Our target is a DUF2185 domain-containing protein from Bacteroidota, possibly just one domain of it: MNKKNFQEPLDTAVITTKYIVFGNSPILYVFHDEDGVWQFHGPEENINEDDAAIIRLDEMIKIDDSILSVSDLPVGWQAMRKDIYSDWRIVSPY

Our starting binder is a nanobody, numbered sequentially along its chain: QVQLQESGGGLVQPGGSLRLSCAASGTISSMLNAGWYRQAPGKERELVASIDFLRRTRYAESVEGRFTISRDNVKNTLYLQMNSLKPEDTAMYYCRDFPRDSWGQGTQVTVSS

A model of the two together, with the target as the first chain:
């Protein structure tokens, strides 16, 4: 069975946090924003601009390739999970 | 448990202004992505404005230049400043906070006849 893939080129810039990139924070929330930008977040609260990291999509996949399973998330939609062992729950903007 | 409560709606004449508030009670809000939506009778709910943790904003074309979304992370509150209101802005307005994926009960905005 073919694995899902992102439509974007692998060198596409994506938004995430320093806690995911440099820490061991799990990826729990995925946003496909209305402008087409992808965001990946962990459980951290009270984050701000200083916590942001911008990396390549292929680097994001290397951190946790389970995000491939939500790579077809439509623009404006979101996905979330309780932990890395849980299934993604797909969230409609509507 | 987090609960969202919208306020600030009401009846206003065309050209008037309203400021909507959305307060999240309970635990600290993450508001990674938050927004205001509206639904007029017989229509689908539509995005009005959104703001993320980087304070990137997006507006529906019909409200751009008239509405301003903002957030106060200390008060855990989302705002919508609505200026130059038009009859077509009449709707129930809802806030939504992600990742919590919760809707408030809404606040009615009515721009007079």
């Amino acid at each position: 069975m073919n694995k899902k893939n992102f439509q974007e080129p692998l060198d596409t810039a994506v938004i995430t946090t320093k806690y995911i990139v440099f820490g061991n924070s799990p990826i729990l929330y995925v946003f496909h924003d209305e402008d087409g930008v992808w965001q990946f977040h962990g459980p951290e609260e009270n984050i701000n601009e200083d916590d942001a990291a911008i990396i390549r999509l292929d680097e994001m996949i290397k951190i946790d390739d389970s995000i491939l399973s939500v790579s077809d998330l439509p623009v404006g939609w979101q996905a979330m999970r309780k932990d890395i062992y849980s299934d993604w729950r797909i969230v409609s903007p509507y | 448990q987090v609960q969202l409560q919208e306020s600030g709606g009401g009846l206003v004449q065309p050209g008037g202004s309203l400021r909507l508030s959305c307060a999240a009670s309970g635990t600290i809000s993450s508001m990674l992505n938050a927004g205001w939506y509206r639904q007029a009778p017989g229509k689908e709910r539509e995005l009005v404005a959104s703001i993320d943790f980087l304070r990137r904003t997006r507006y529906a074309e019909s409200v751009e230049g008239r509405f301003t979304i903002s957030r106060d992370n200390v008060k855990n509150t989302l705002y919508l400043q609505m200026n130059s209101l038009k009859p077509e802005d009449t709707a129930m307005y809802y806030c939504r906070d992600f990742p919590r994926d919760s809707w408030g009960q809404g606040t009615q905005v009515t721009v007079s006849s």

The site spans target strands carrying I15, Y29, F31 and R89, along with the acidic D33, E34, D35, E45 and E49. All structures and binding effects here are model predictions, so experiments could tell a different story. We compare each design with the baseline, the best one so far.

We begin with R55S in CDR2, which scores below the starting nanobody. The arginine forms a salt bridge with target E49, whereas serine, short and uncharged, finds no steady partner. Losing that charge pair is the likely cost.

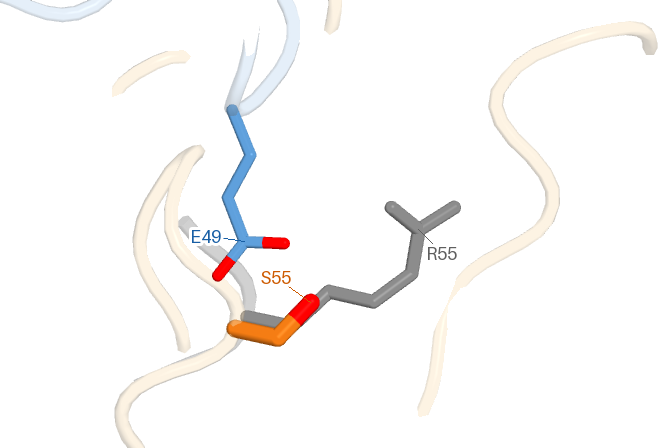
R55S near target E49, with the old side chain gray, the new one orange and the target's residues blue. Throughout, dashed lines are the polar contacts of just the one model drawn; some don't hold up in repeat predictions, and the text doesn't count them.

In CDR3, D101K is predicted to bind far worse. The aspartate pairs with target R89 and rests against target V91. With lysine, the model cannot place the binder reliably, plausibly because two positive charges would now face each other.

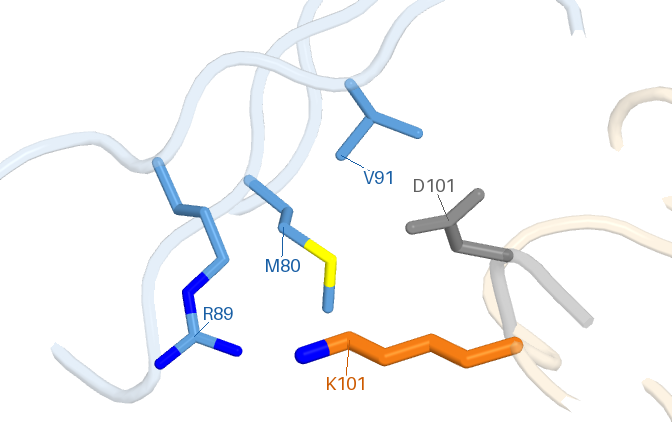
D101K with target M80, R89 and V91.

F98I, also in CDR3, scores about level with the baseline. The phenylalanine lies against target F31, Q78 and V91, while isoleucine only grazes Q78, V91 and S92. New contacts from the binder's L32 and Y37 may compensate. We keep phenylalanine.

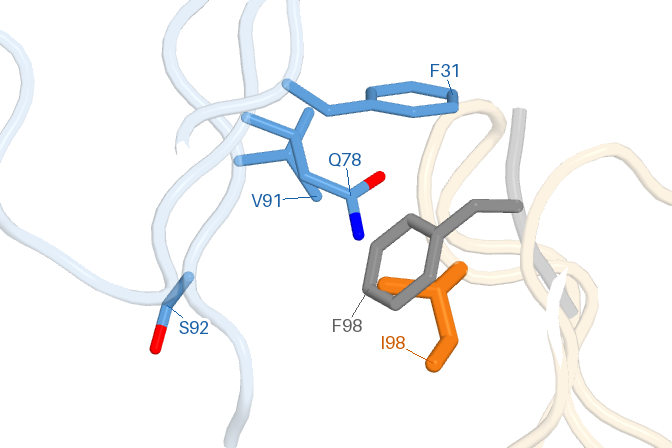
F98I with target F31, Q78, V91 and S92.

Turning to CDR1, N33R is computed to be roughly neutral. The binder's asparagine touches target F31 and hydrogen-bonds to target D33; arginine instead makes salt bridges with target D33 and E34. The charges match, but apparently just replace what is lost, so asparagine stays.

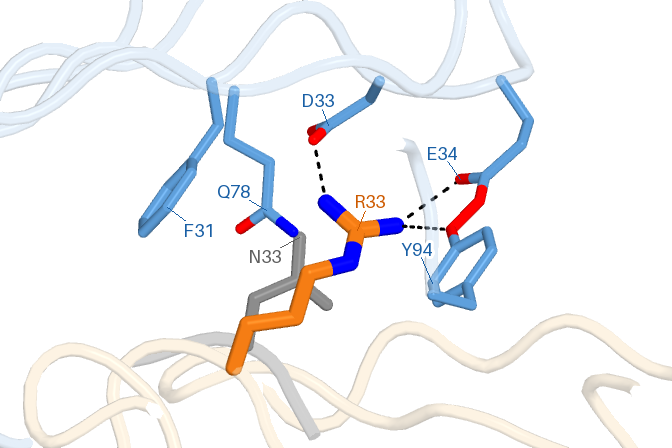
N33R with target F31, D33 and E34.

R58P in CDR2 gives a poorer predicted binder. Both residues sit against target E34, so the contacts offer little explanation. Proline may strain the backbone, or the acidic surroundings may favor a positive charge.

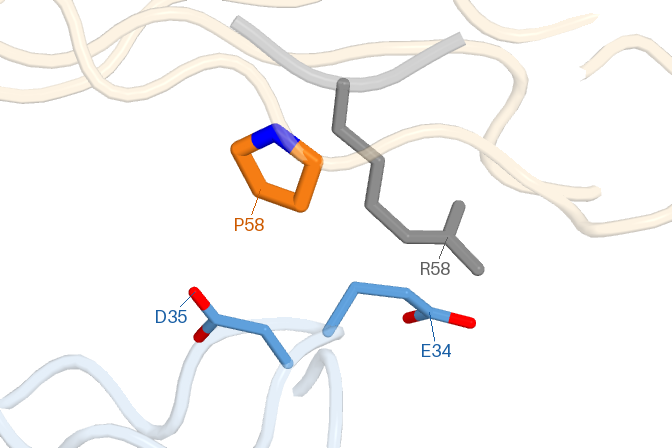
R58P with target E34 and D35.

Nearby, R56A is predicted to destabilize the complex severely. This CDR2 arginine bridges to both D33 and D35 on the target, and with alanine no reliable binding arrangement emerges. That suggests these charge pairs help anchor the loop.

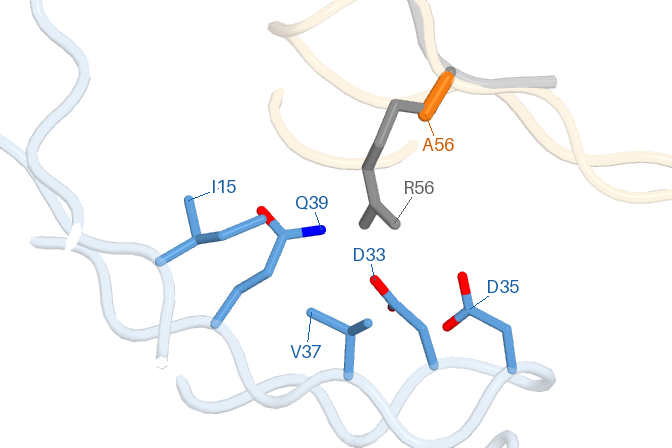
R56A with target D33, D35 and V37.

Back in CDR3, P99R scores above the baseline. Proline touches only target Y29. Arginine keeps that contact, adds target F31, and hydrogen-bonds to the target backbone at G42 and E44. Its reach and its hydrogen-bond donors probably outweigh the contacts that CDR1 loses. We carry R99 forward.

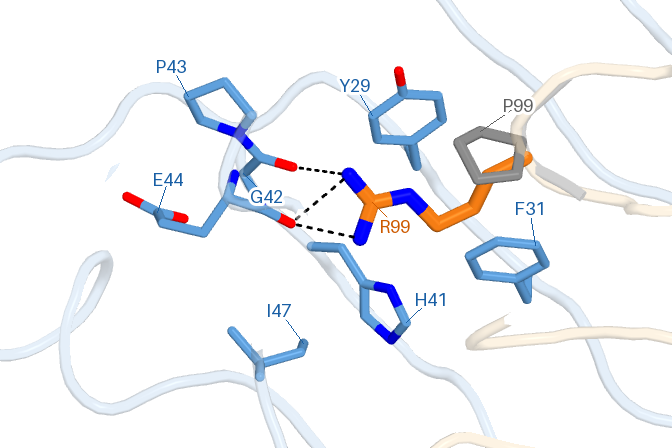
P99R with target Y29, F31, G42 and E44.

On that new baseline, D101I is computed to be strongly unfavorable. Isoleucine nestles against target M80 and R89 but cannot form the aspartate's salt bridge. Taken with the lysine result, this points to a need for negative charge opposite R89.

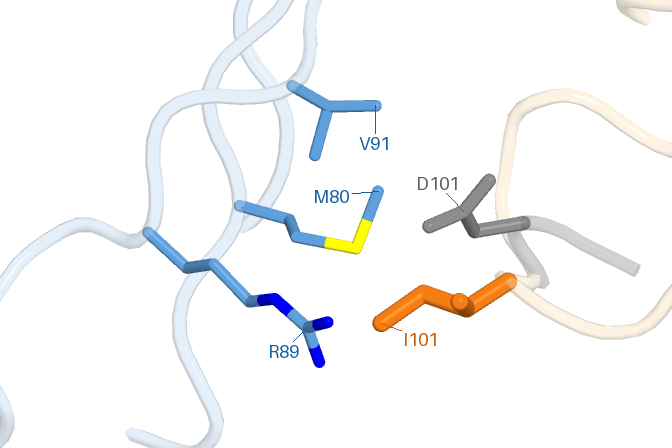
D101I with target M80, R89 and V91.

With R99Y, the design scores far below the baseline. Tyrosine leans on target H41, giving up the arginine's contacts with target Y29 and F31 and its hydrogen bonds to G42 and E44. One new contact seems a poor return for all of those.

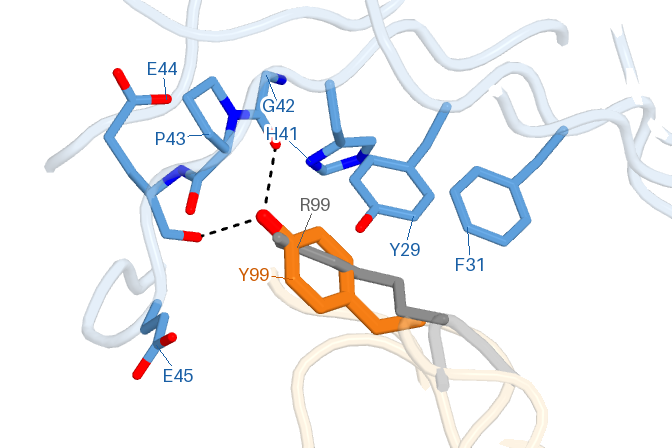
R99Y with target Y29, F31, H41, G42 and E44.

F53Y in CDR2 is predicted to bind worse. Both rings fit among target I15, H41, I47, N48 and A52, and tyrosine even adds a hydrogen bond to the backbone of target T16. Perhaps taking a hydroxyl out of water and into this partly nonpolar pocket costs more than the bond repays.

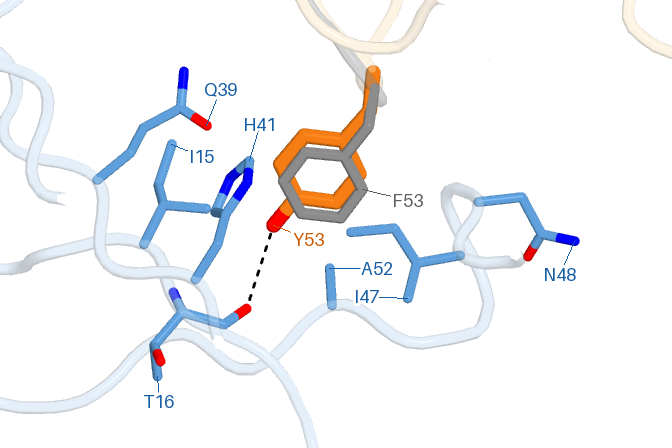
F53Y with target I15, T16, H41, I47 and A52.

Next door, D52R makes a better predicted binder. The binder's aspartate hydrogen-bonds to target Q39 but sits close to target D33, another negative charge. Arginine forms salt bridges with target D33 and E34, so turning repulsion into attraction is the likely gain.

The neighbors rearrange too: binder R56 loses its salt bridges in this model, and binder R55 switches from target E49 to D35. R52 joins R99 in the baseline.

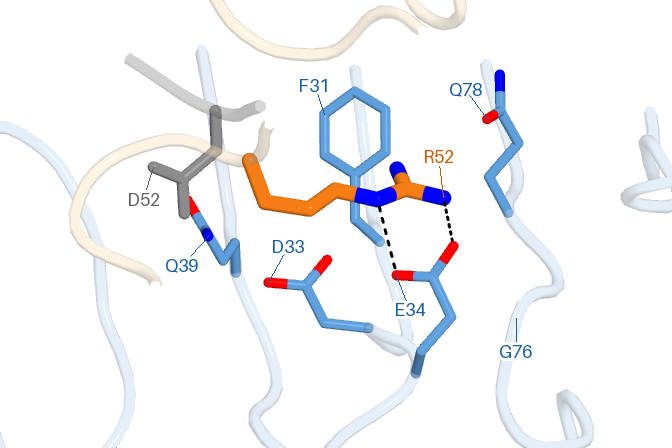
D52R with target D33, E34 and Q39.

Returning to CDR3, F98N is predicted to destabilize the complex considerably. In this baseline, the position's steady contact is a hydrogen bond from its backbone to target Q78, and asparagine preserves it. The contacts leave the drop unexplained, though the earlier tolerance of isoleucine hints that the side chain should be hydrophobic.

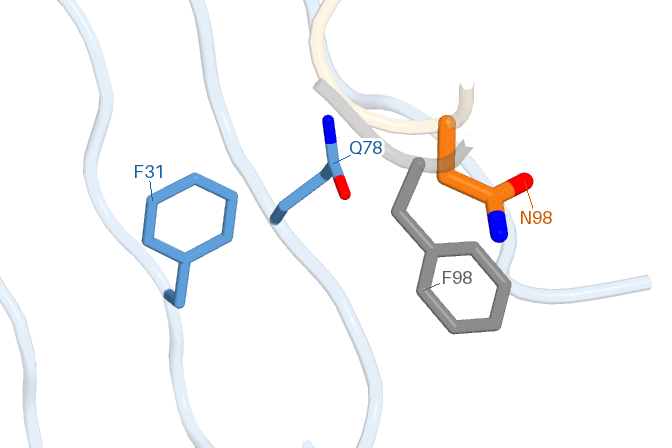
F98N with target F31 and Q78.

R99W scores about the same as the baseline. By now the arginine hydrogen-bonds to the target backbone from G42 to E44 and pairs with target E45. Tryptophan gives these up but spreads across target Y29, F31 and H41. That broader coverage may be why it holds level where tyrosine does not. Arginine stays.

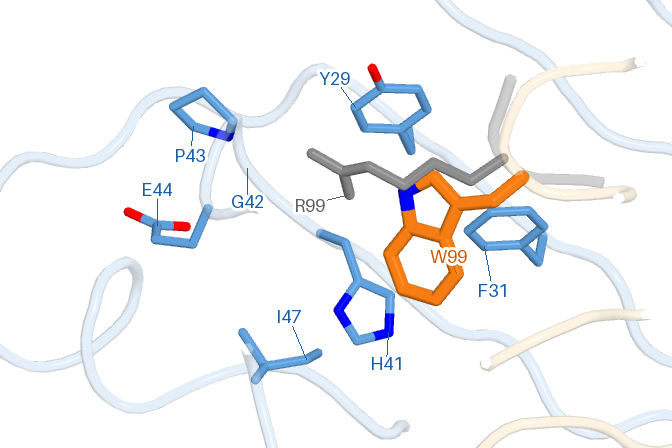
R99W with target Y29, F31, H41 and the G42 to E44 loop.

Now R55S comes up again, and this time it is predicted to stabilize the complex. The arginine it replaces pairs with target D35 and touches target V37, while serine merely brushes target E49. Meanwhile the binder's L54 gains a hydrogen bond from its backbone to E49, and its N33 gains one to target Q39.

Why the reversal? With R52 present, R55 has already left E49 and may be a surplus charge crowding the acidic patch. S55 goes into the baseline.

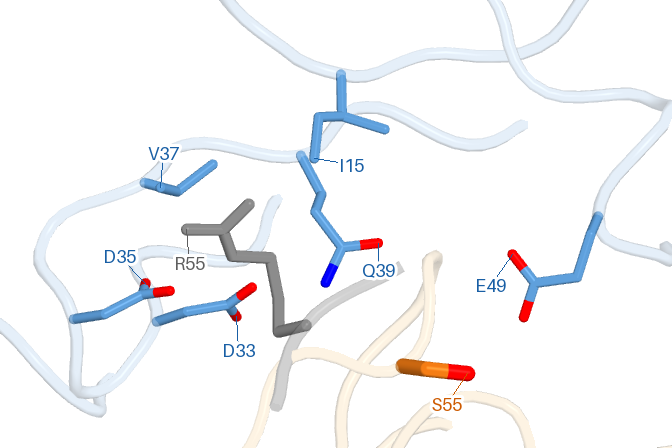
R55S with target D35, V37 and E49.

F53L leaves predicted binding essentially unchanged. Leucine keeps the contacts with target I15, E49 and A52, but loses H41 and I47. Set beside the tyrosine result, this suggests that nonpolar character matters more here than a ring. We retain phenylalanine.

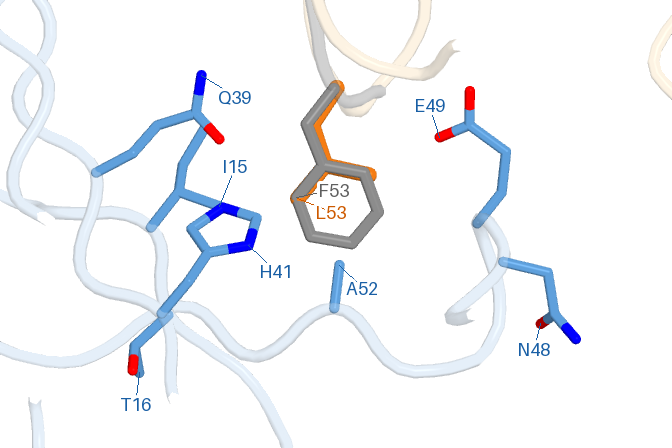
F53L with target I15, H41, E49 and A52.

S50R in CDR2 yields a much poorer predicted binder. Serine's hydrogen bond to target E34 becomes a salt bridge, which sounds attractive. However, binder L47 loses touch with target E34, binder R56 with target I15, and binder R58 with target D35. The bulky arginine probably displaces its neighbors, so serine stays.

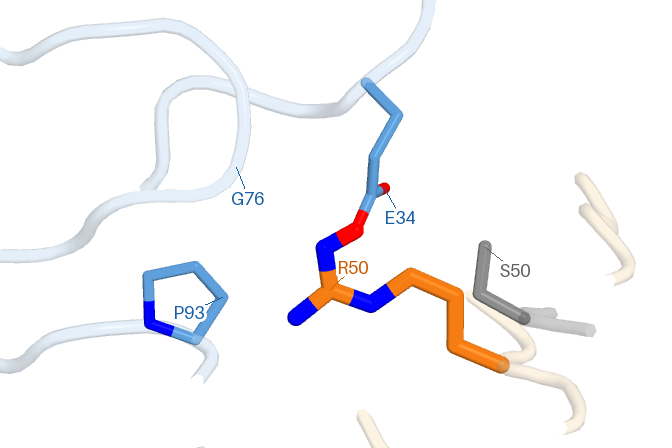
S50R with target E34, G76 and P93.

The best design overall combines D52R, R55S and P99R. It scores far above the start, and its interface is predicted with confidence: QVQLQESGGGLVQPGGSLRLSCAASGTISSMLNAGWYRQAPGKERELVASIRFLSRTRYAESVEGRFTISRDNVKNTLYLQMNSLKPEDTAMYYCRDFRRDSWGQGTQVTVSS

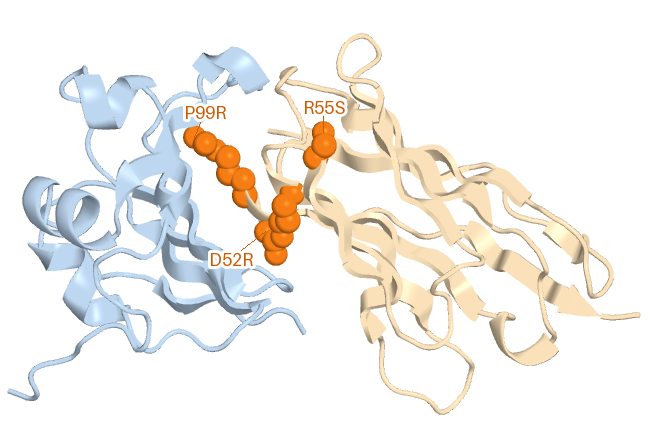
The final complex, with the target pale blue, the binder pale orange and the side chains that differ from the start as orange spheres.

So what does this target want? At its acidic D33, E34 and D35, the predictions favor arginines at binder positions 52 and 56, both of which make salt bridges in the final model, with binder R58 alongside. They also favor a small serine at 50 and, once R52 is present, at 55. More positive charge does not automatically help.

Against target I15 and A52, the predictions favor a nonpolar residue at binder position 53, either phenylalanine or leucine. In CDR3, they favor a hydrophobic residue at 98 and aspartate at 101, facing target R89. Position 99 does best with arginine reaching the target's G42 to E45 loop, or tryptophan covering its aromatic residues.

The predictions argue against an acidic residue at binder position 52, arginine at 50, alanine at 56, proline at 58, tyrosine at 53 or 99, asparagine at 98, and losing the negative charge at 101. And as position 55 shows, a change is worth testing again once its neighbors have changed.